Fitting a minibinder to a charged site on a Cytophagaceae ATP-binding protein

How does a binder grip a surface with few greasy side chains? This site on an ATP-binding protein from Cytophagaceae is crowded with arginines and lysines, mixed with acids and small polar groups. Water already suits all of these, so a binder must replace the hydrogen bonds it displaces.

Target sequence: MHLILFIGIPGSGKSTFYFQHFFHTHMRVNLDMLRTRNRENRLLEFCFQTQMPLVVDNTNVQLEERKKYIDAAKQHKFKVSGYYFESSLQASLERNAKRTGKQQVSEKGLKAKYYQLQIPEKTEGFDELFYVRVQDNFTFDISPWKDEV

Starting 92-residue minibinder: SIEIMNVLKEEFGDFEVMFNDQELLADLGDGIVEFFKKGKLTIESIKKLYKEFREHAKKIAEKEYDEEKTEEILENLEDNFEDAIEQAKEEQ

The two are predicted to dock like this:
């Protein structure tokens, strides 16, 4: 089974990308929806025990956050693919300012995520790692990770 | 109670940022459960801490956001404290 880990600041296109590519095939694990770590942990456990493919659609900007999901997936013999969403502060601030309701975050909070961002590396335990860039018209450019030694 | 609030403030940064970040609020809930497991909190002290956090969050949110967003922030805070209390009861 497959765990897909999204990595990116608010407004980087994660939820739109989930909806376009994974909505019909993968359980969405998202703290904006679940609200608590206990609910998240119970949903993760359900997915691992029942062999349900999933997407962890959180910001996941720090190594320690990503390590939790990667280690759990490896323990359950899930393949792990990372999708890093290009995190331009200016572009994300502009997209966030256009959001309404529950999906809009504070500018201060968005900047905090931007400055906490630790760029992912394949050595964290990803089986695959992709670079995702939002293009105009709600489209995405997906390329293989270019971290060549 | 005030001392615990100050420790949590140092661990989770600016409260304004925390109250509007669901990932940080969820981490706060976990931190409360860890303090309970270490004997530093009781269920009664967690409930008191919730009331203090809620009043602080309300004042901050009303200054920065409309009524709908303020209510959402307070609901998210409540959910994380209720979840922490429920986990603490399961440990007893």
């Amino acid at each position: 089974m497959h765990l897909i880990l999204f990595i990116g600041i608010p407004g980087s296109g994660k939820s739109t990308f989930y909806f376009q590519h994974f909505f019909h095939t993968h359980m969405r694990v998202n703290l904006d929806m679940l609200r608590t770590r206990n609910r998240e942990n119970r949903l993760l456990e359900f997915c691992f025990q029942t062999q349900m493919p999933l997407v962890v659609d959180n910001t996941n900007v720090q190594l320690e956050e990503r390590k939790k999901y990667i280690d759990a997936a490896k323990q359950h013999k899930f393949k792990v693919s990372g999708y890093y969403f290009e995190s331009s502060l200016q572009a994300s601030l502009e997209r966030n300012a256009k959001r309404t309701g529950k999906q809009q975050v504070s500018e201060k909070g968005l900047k905090a995520k931007y400055y906490q961002l630790q760029i992912p590396e394949k050595t964290e335990g990803f089986d695959e790692l992709f670079y995702v860039r939002v293009q105009d018209n709600f489209t995405f450019d997906i390329s293989p990770w270019k971290d060549e030694v | 109670s005030i001392e615990i609030m100050n420790v949590l403030k140092e661990e989770f940064g600016d409260f304004e940022v925390m109250f509007n970040d669901q990932e940080l609020l969820a981490d706060l809930g976990d931190g409360i459960v860890e303090f309970f497991k270490k004997g530093k909190l009781t269920i009664e002290s967690i409930k008191k801490l919730y009331k203090e956090f809620r009043e602080h969050a309300k004042k901050i949110a009303e200054k920065e956001y409309d009524e709908e967003k303020t209510e959402e922030i307070l609901e998210n805070l409540e959910d994380n404290f209720e979840d922490a209390i429920e986990q603490a009861k399961e440990e007893q």

Every structure and binding outcome here is computed, not measured. Mutations are always in the binder, and each mutant is built on and compared with the current lead, initially the starting design.

What follows from Glu72 to Leu, Asp83 to Arg and Glu90 to Asn? On the target, Glu72 touches Lys102, Asp83 touches Thr36 and hydrogen-bonds to Asn38, and Glu90 pairs with Arg42.

Result: The modelled interaction gets much weaker, with no reliable placement of the binder. Losing three acids and adding an arginine probably suits this basic surface poorly.

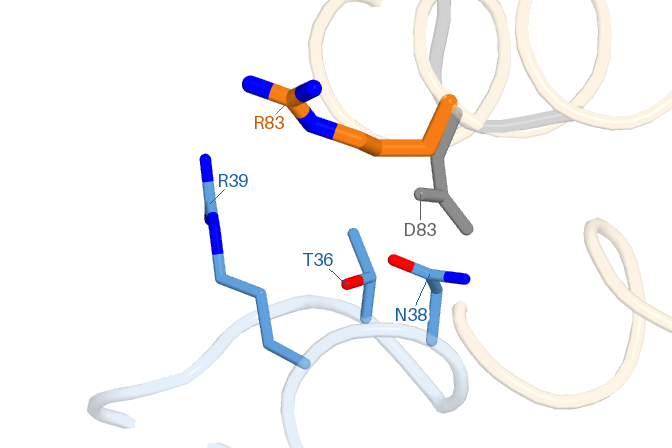
Asp83 to Arg, old side chain gray and new orange, with target Thr36, Asn38 and Arg39 in blue. Throughout, dashed lines are the polar contacts of just the one model drawn; the text goes by what most predictions agree on, which may be fewer bonds.

What about Asp21 to Glu, Gln22 to Asn and Asn80 to Arg? Asp21 pairs with target Lys113, and Gln22 lies against target Leu31, Asp32 and Arg35. Both Gln22 and Asn80 hydrogen-bond to that arginine's backbone.

Result: Predicted binding is far weaker, and the pose is uncertain. Arg80 may repel target Arg35, though its effect is not isolated.

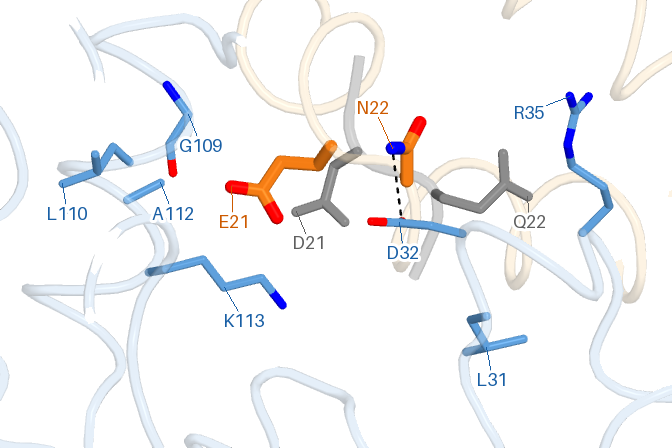
Gln22 to Asn and Asp21 to Glu, near target Leu31, Asp32, Arg35 and Lys113.

What does Asp83 to Trp do alone, where helix 5 meets target Thr36 and Asn38?

Result: The modelled interaction weakens sharply, leaving no dependable pose. The bulky ring probably fits badly against these small polar residues.

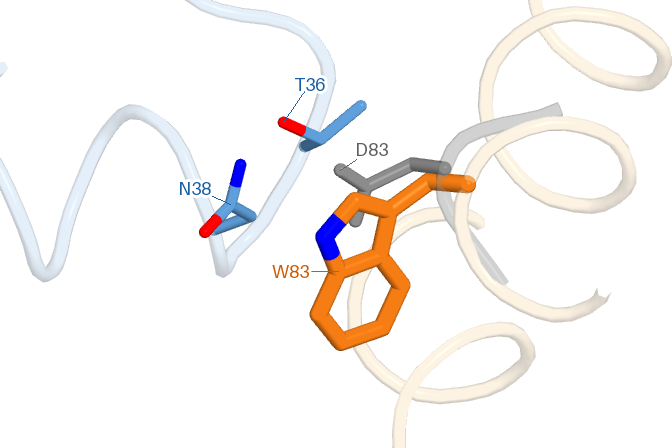
Asp83 to Trp, beside target Thr36 and Asn38.

How do Gln22 to Glu and Glu23 to Arg fare in helix 3? Gln22 bonds to the backbone of target Arg35. Glu23 touches the target's Leu31, hydrogen-bonds to its Thr59 and pairs with its Lys113, while sitting near its Glu65.

Result: The modelled interaction gets weaker. Arg23 pairs with target Glu65 but loses Thr59 and faces the positive Arg37 and Lys113, while Glu22 loses the backbone bond and sits by target Asp32. These costs seem to outweigh the new salt bridge.

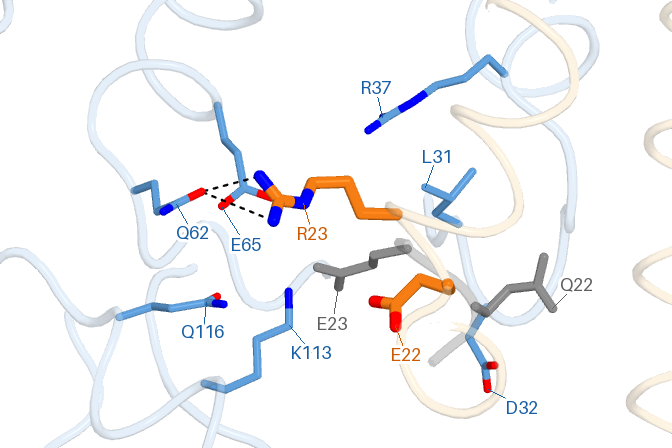
Glu23 to Arg and Gln22 to Glu, among target Asp32, Arg37, Glu65 and Lys113.

What happens with Glu16 to Asp, Glu72 to Gly and Asp79 to Gln? On the target, Glu16 pairs with Lys108, Glu72 touches Lys102, and Asp79 bridges Arg35 and Arg39.

Result: Predicted binding is about the same, so the lead stays. Asp16 and Gly72 largely let go, while Gln79 hydrogen-bonds to target Arg39. A new salt bridge from binder Glu75 to target Lys102 may help compensate.

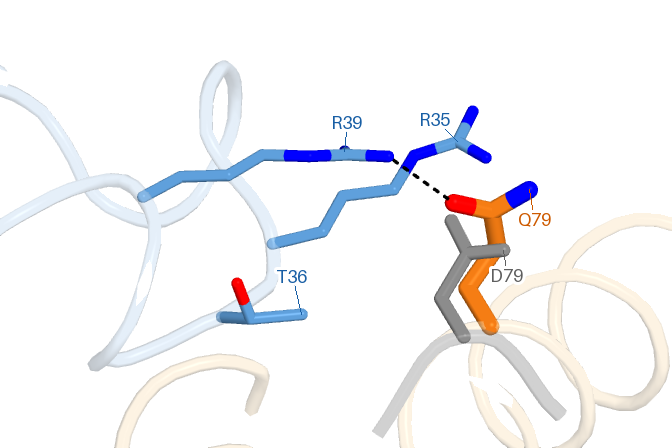
Asp79 to Gln, with target Arg35, Thr36 and Arg39.

And Asp79 to Glu alone, which lengthens the acid facing target Arg35 and Arg39?

Result: The modelled interaction gets stronger, and this mutant becomes the current lead. Glu79 keeps both salt bridges and also touches target Thr36, while binder Asp30 gains a salt bridge to target Arg37. The extra methylene probably lets the charges meet more comfortably.

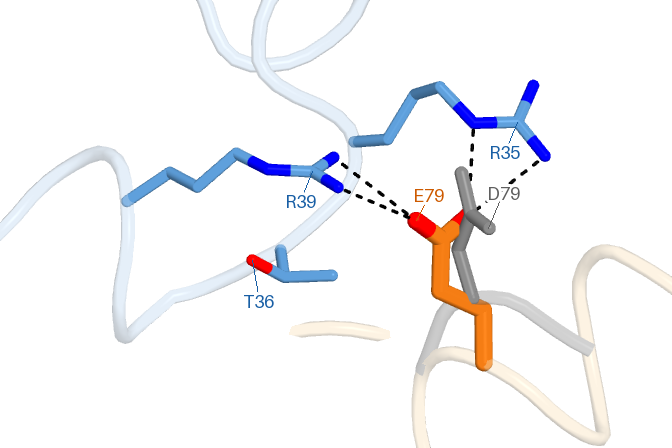
Asp79 to Glu, with target Arg35, Thr36 and Arg39.

What comes of Leu24 to Trp, Asp30 to Trp and Glu86 to Ser? Only Asp30 has a consistent target partner, Arg37.

Result: Binding is predicted to be weaker. Trp30 rests against target Arg37 without a salt bridge, and the other two still find no lasting partner. Lost negative charge may contribute, as may the broken pairing of binder Asp14 with target Lys108.

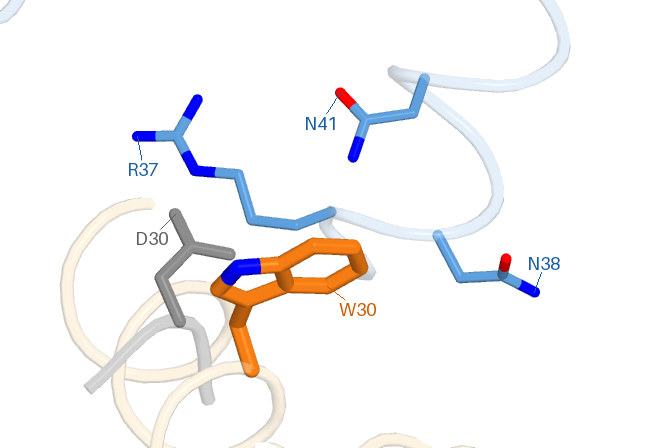
Asp30 to Trp, near target Arg37, Asn38 and Asn41.

How about Gln22 to Phe, Asp30 to Glu and Glu72 to Asp? In the current lead, Gln22 touches target Asp32 and Arg35, Asp30 pairs with target Arg37, and Glu72 has no regular partner.

Result: The modelled interaction strengthens, and all three carry forward. Phe22 lies against target Asp32, and Glu30 touches target Arg37 without the salt bridge. Asp72 touches target Lys102 and forms a salt bridge and a backbone hydrogen bond with target Arg35. That added hold could explain the gain, but the mutations are not tested separately.

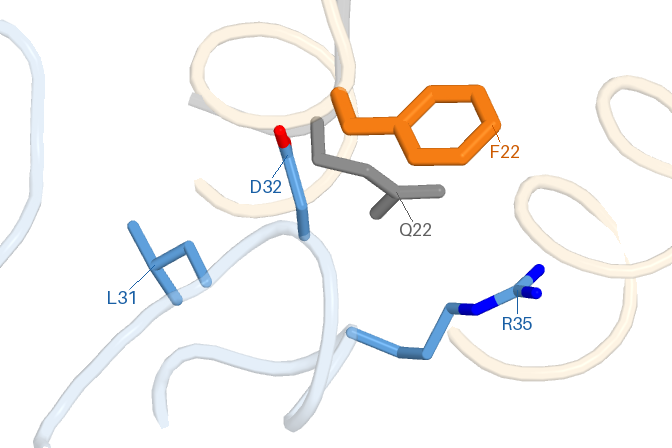
Gln22 to Phe, beside target Leu31, Asp32 and Arg35.

What does Asp83 to Thr do? The aspartate touches target Thr36 and hydrogen-bonds to target Asn38.

Result: Modelled binding hardly changes, and Asp83 stays. Thr83 keeps only the packing against Asn38, suggesting that modest size matters more here than charge.

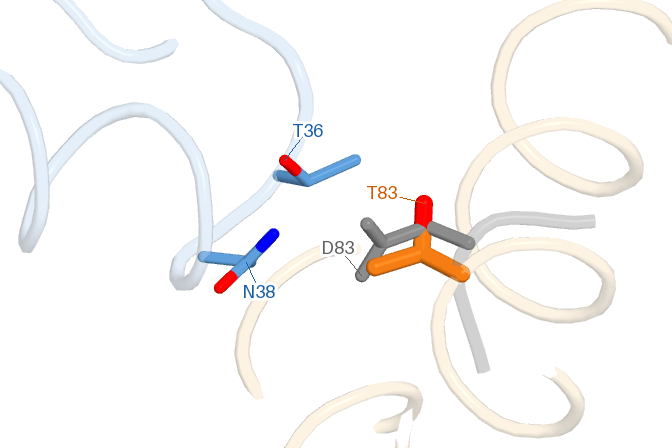
Asp83 to Thr, beside target Thr36 and Asn38.

What about Asn80 to Glu? This helix 5 amide touches target Thr36 and hydrogen-bonds to the backbone of target Arg35.

Result: The modelled interaction gets far weaker. Glu80 still touches Thr36, but the backbone bond disappears, as do those from binder Tyr65 and Lys69 to target Ser106 and Lys102. An amide can donate a hydrogen bond and a carboxylate cannot, which likely matters more than the added charge.

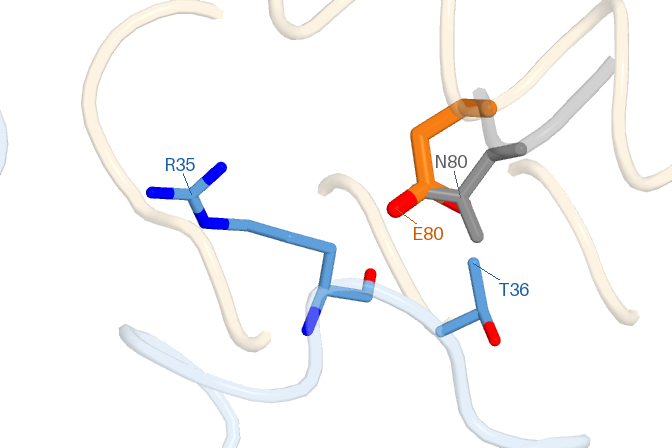
Asn80 to Glu, with target Arg35 and Thr36.

Where do Phe22 to Leu, Glu23 to Ala and Asp27 to Glu take the design? On the target, Phe22 touches Asp32, Glu23 engages Leu31, Asn58, Thr59 and Lys113, and Asp27 pairs with Arg37.

Result: Predicted binding weakens greatly. Leu22 and Glu27 keep their partners, but Ala23 only grazes target Leu31 and Arg37. Loss of the Glu23 polar network is the likeliest cause.

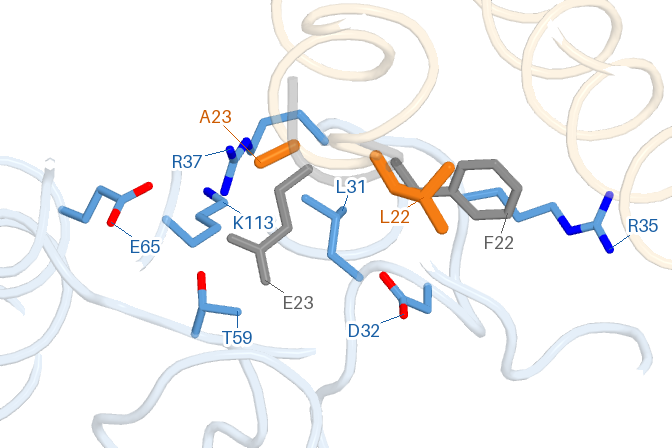
Glu23 to Ala and Phe22 to Leu, among target Leu31, Asp32, Thr59 and Lys113.

What happens when Glu30 to Gln neutralizes a side chain lying against target Arg37?

Result: The modelled interaction is essentially unchanged, and the lead keeps Glu30. Gln30 makes the same contact, so charge appears dispensable here in this lead.

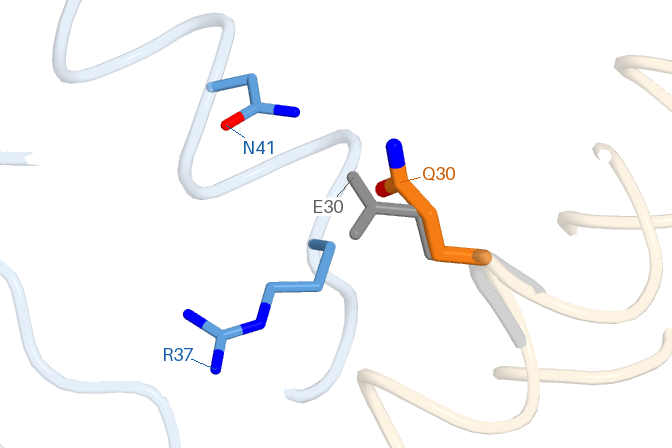
Glu30 to Gln, near target Arg37 and Asn41.

And Asn20 to Asp, where helix 2 rests on target Ser106?

Result: Predicted binding holds level, and the mutation is not kept. Asp20 hydrogen-bonds to the serine's side chain and backbone, but binder Tyr65 loses its bond there and binder Asp14 its salt bridge to target Lys108. Gains and losses may cancel.

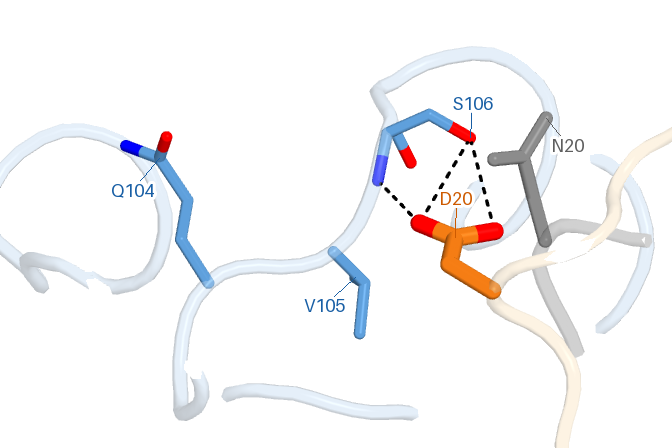
Asn20 to Asp, with target Gln104, Val105 and Ser106.

What follows from Glu23 to Val, Ala26 to Gly and Lys69 to Arg? On the target, Glu23 holds Thr59 and Lys113, Ala26 nestles among Leu31, Thr36 and Arg37, and Lys69 bonds to the backbone of Lys102 and Gln104.

Result: The modelled interaction is much weaker, with no trustworthy pose to inspect. Valine cannot make the glutamate's polar bonds, and glycine may loosen helix 3.

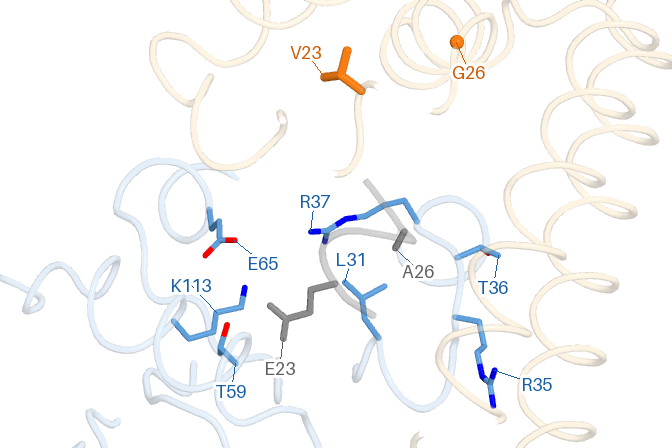
Glu23 to Val and Ala26 to Gly, overlaid on the current lead's pose, near target Leu31, Thr36, Arg37, Thr59 and Lys113.

How do Asn20 to Ser and Phe22 to Tyr fare? The old residues touch target Ser106 and Asp32, respectively.

Result: A stronger modelled interaction makes this the current lead. Ser20 hydrogen-bonds to target Ser106 and, unlike Asp20, leaves the bond from binder Tyr65 intact, which may explain the gain. Tyr22 still lies against target Asp32, and the contacts do not reveal what its hydroxyl adds.

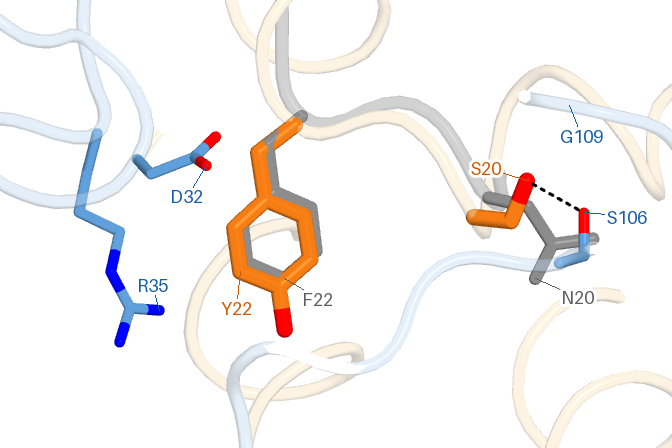
Asn20 to Ser and Phe22 to Tyr, with target Asp32, Arg35 and Ser106.

What about Glu23 to Ser and Asp72 to Gln? Glu23 bonds to target Thr59 and Lys113, while Asp72 engages target Arg35 and Lys102.

Result: The modelled interaction becomes far weaker. Ser23 loses target Thr59 and scarcely reaches Lys113, while Gln72 keeps only target Lys102. Either loss could contribute.

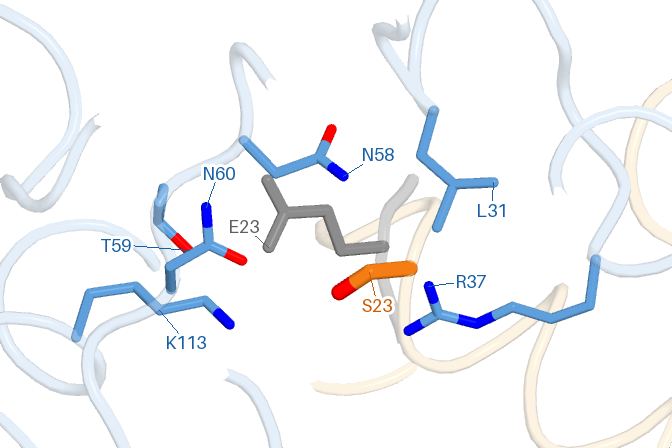
Glu23 to Ser, among target Leu31, Asn58, Thr59 and Lys113.

The best design overall carries Asn20 to Ser, Gln22 to Tyr, Asp30 to Glu, Glu72 to Asp and Asp79 to Glu. Its interface is confidently modelled, and its predicted binding is far stronger than the starting design's.

Final sequence: SIEIMNVLKEEFGDFEVMFSDYELLADLGEGIVEFFKKGKLTIESIKKLYKEFREHAKKIAEKEYDEEKTEDILENLEENFEDAIEQAKEEQ

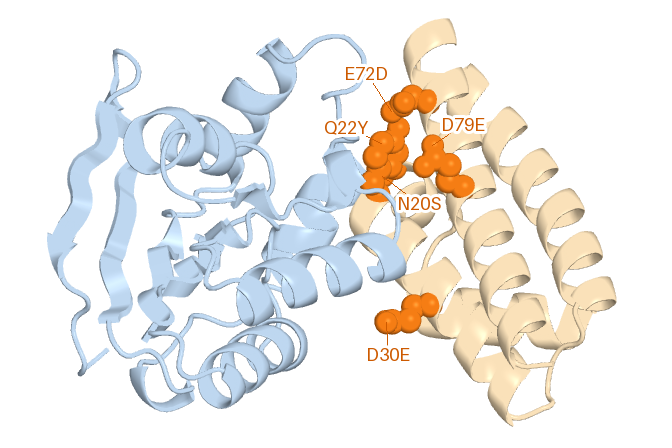
The final complex, target pale blue and binder pale orange, with side chains that differ from the start as orange spheres.

What does this target want? The predictions favor acids with the right reach: Glu23 at target Thr59 and Lys113, Asp72 at target Arg35, and Glu79 at target Arg35 and Arg39. Of the retained mutations, only Asp79 to Glu shows its benefit alone. Around these acids, the favored binder has an amide at 80 for the target backbone, alanine at 26, serine at 20 and an aromatic ring at 22. Position 30 accepts glutamate or glutamine, and 83 aspartate or threonine.

The predictions argue against bulk at 83, a charged residue at 80, and replacing Glu23, since every mutant lacking it fares worse, though always alongside other mutations. Even on this basic surface, negative charge appears to help only where it preserves the hydrogen bonds that matter.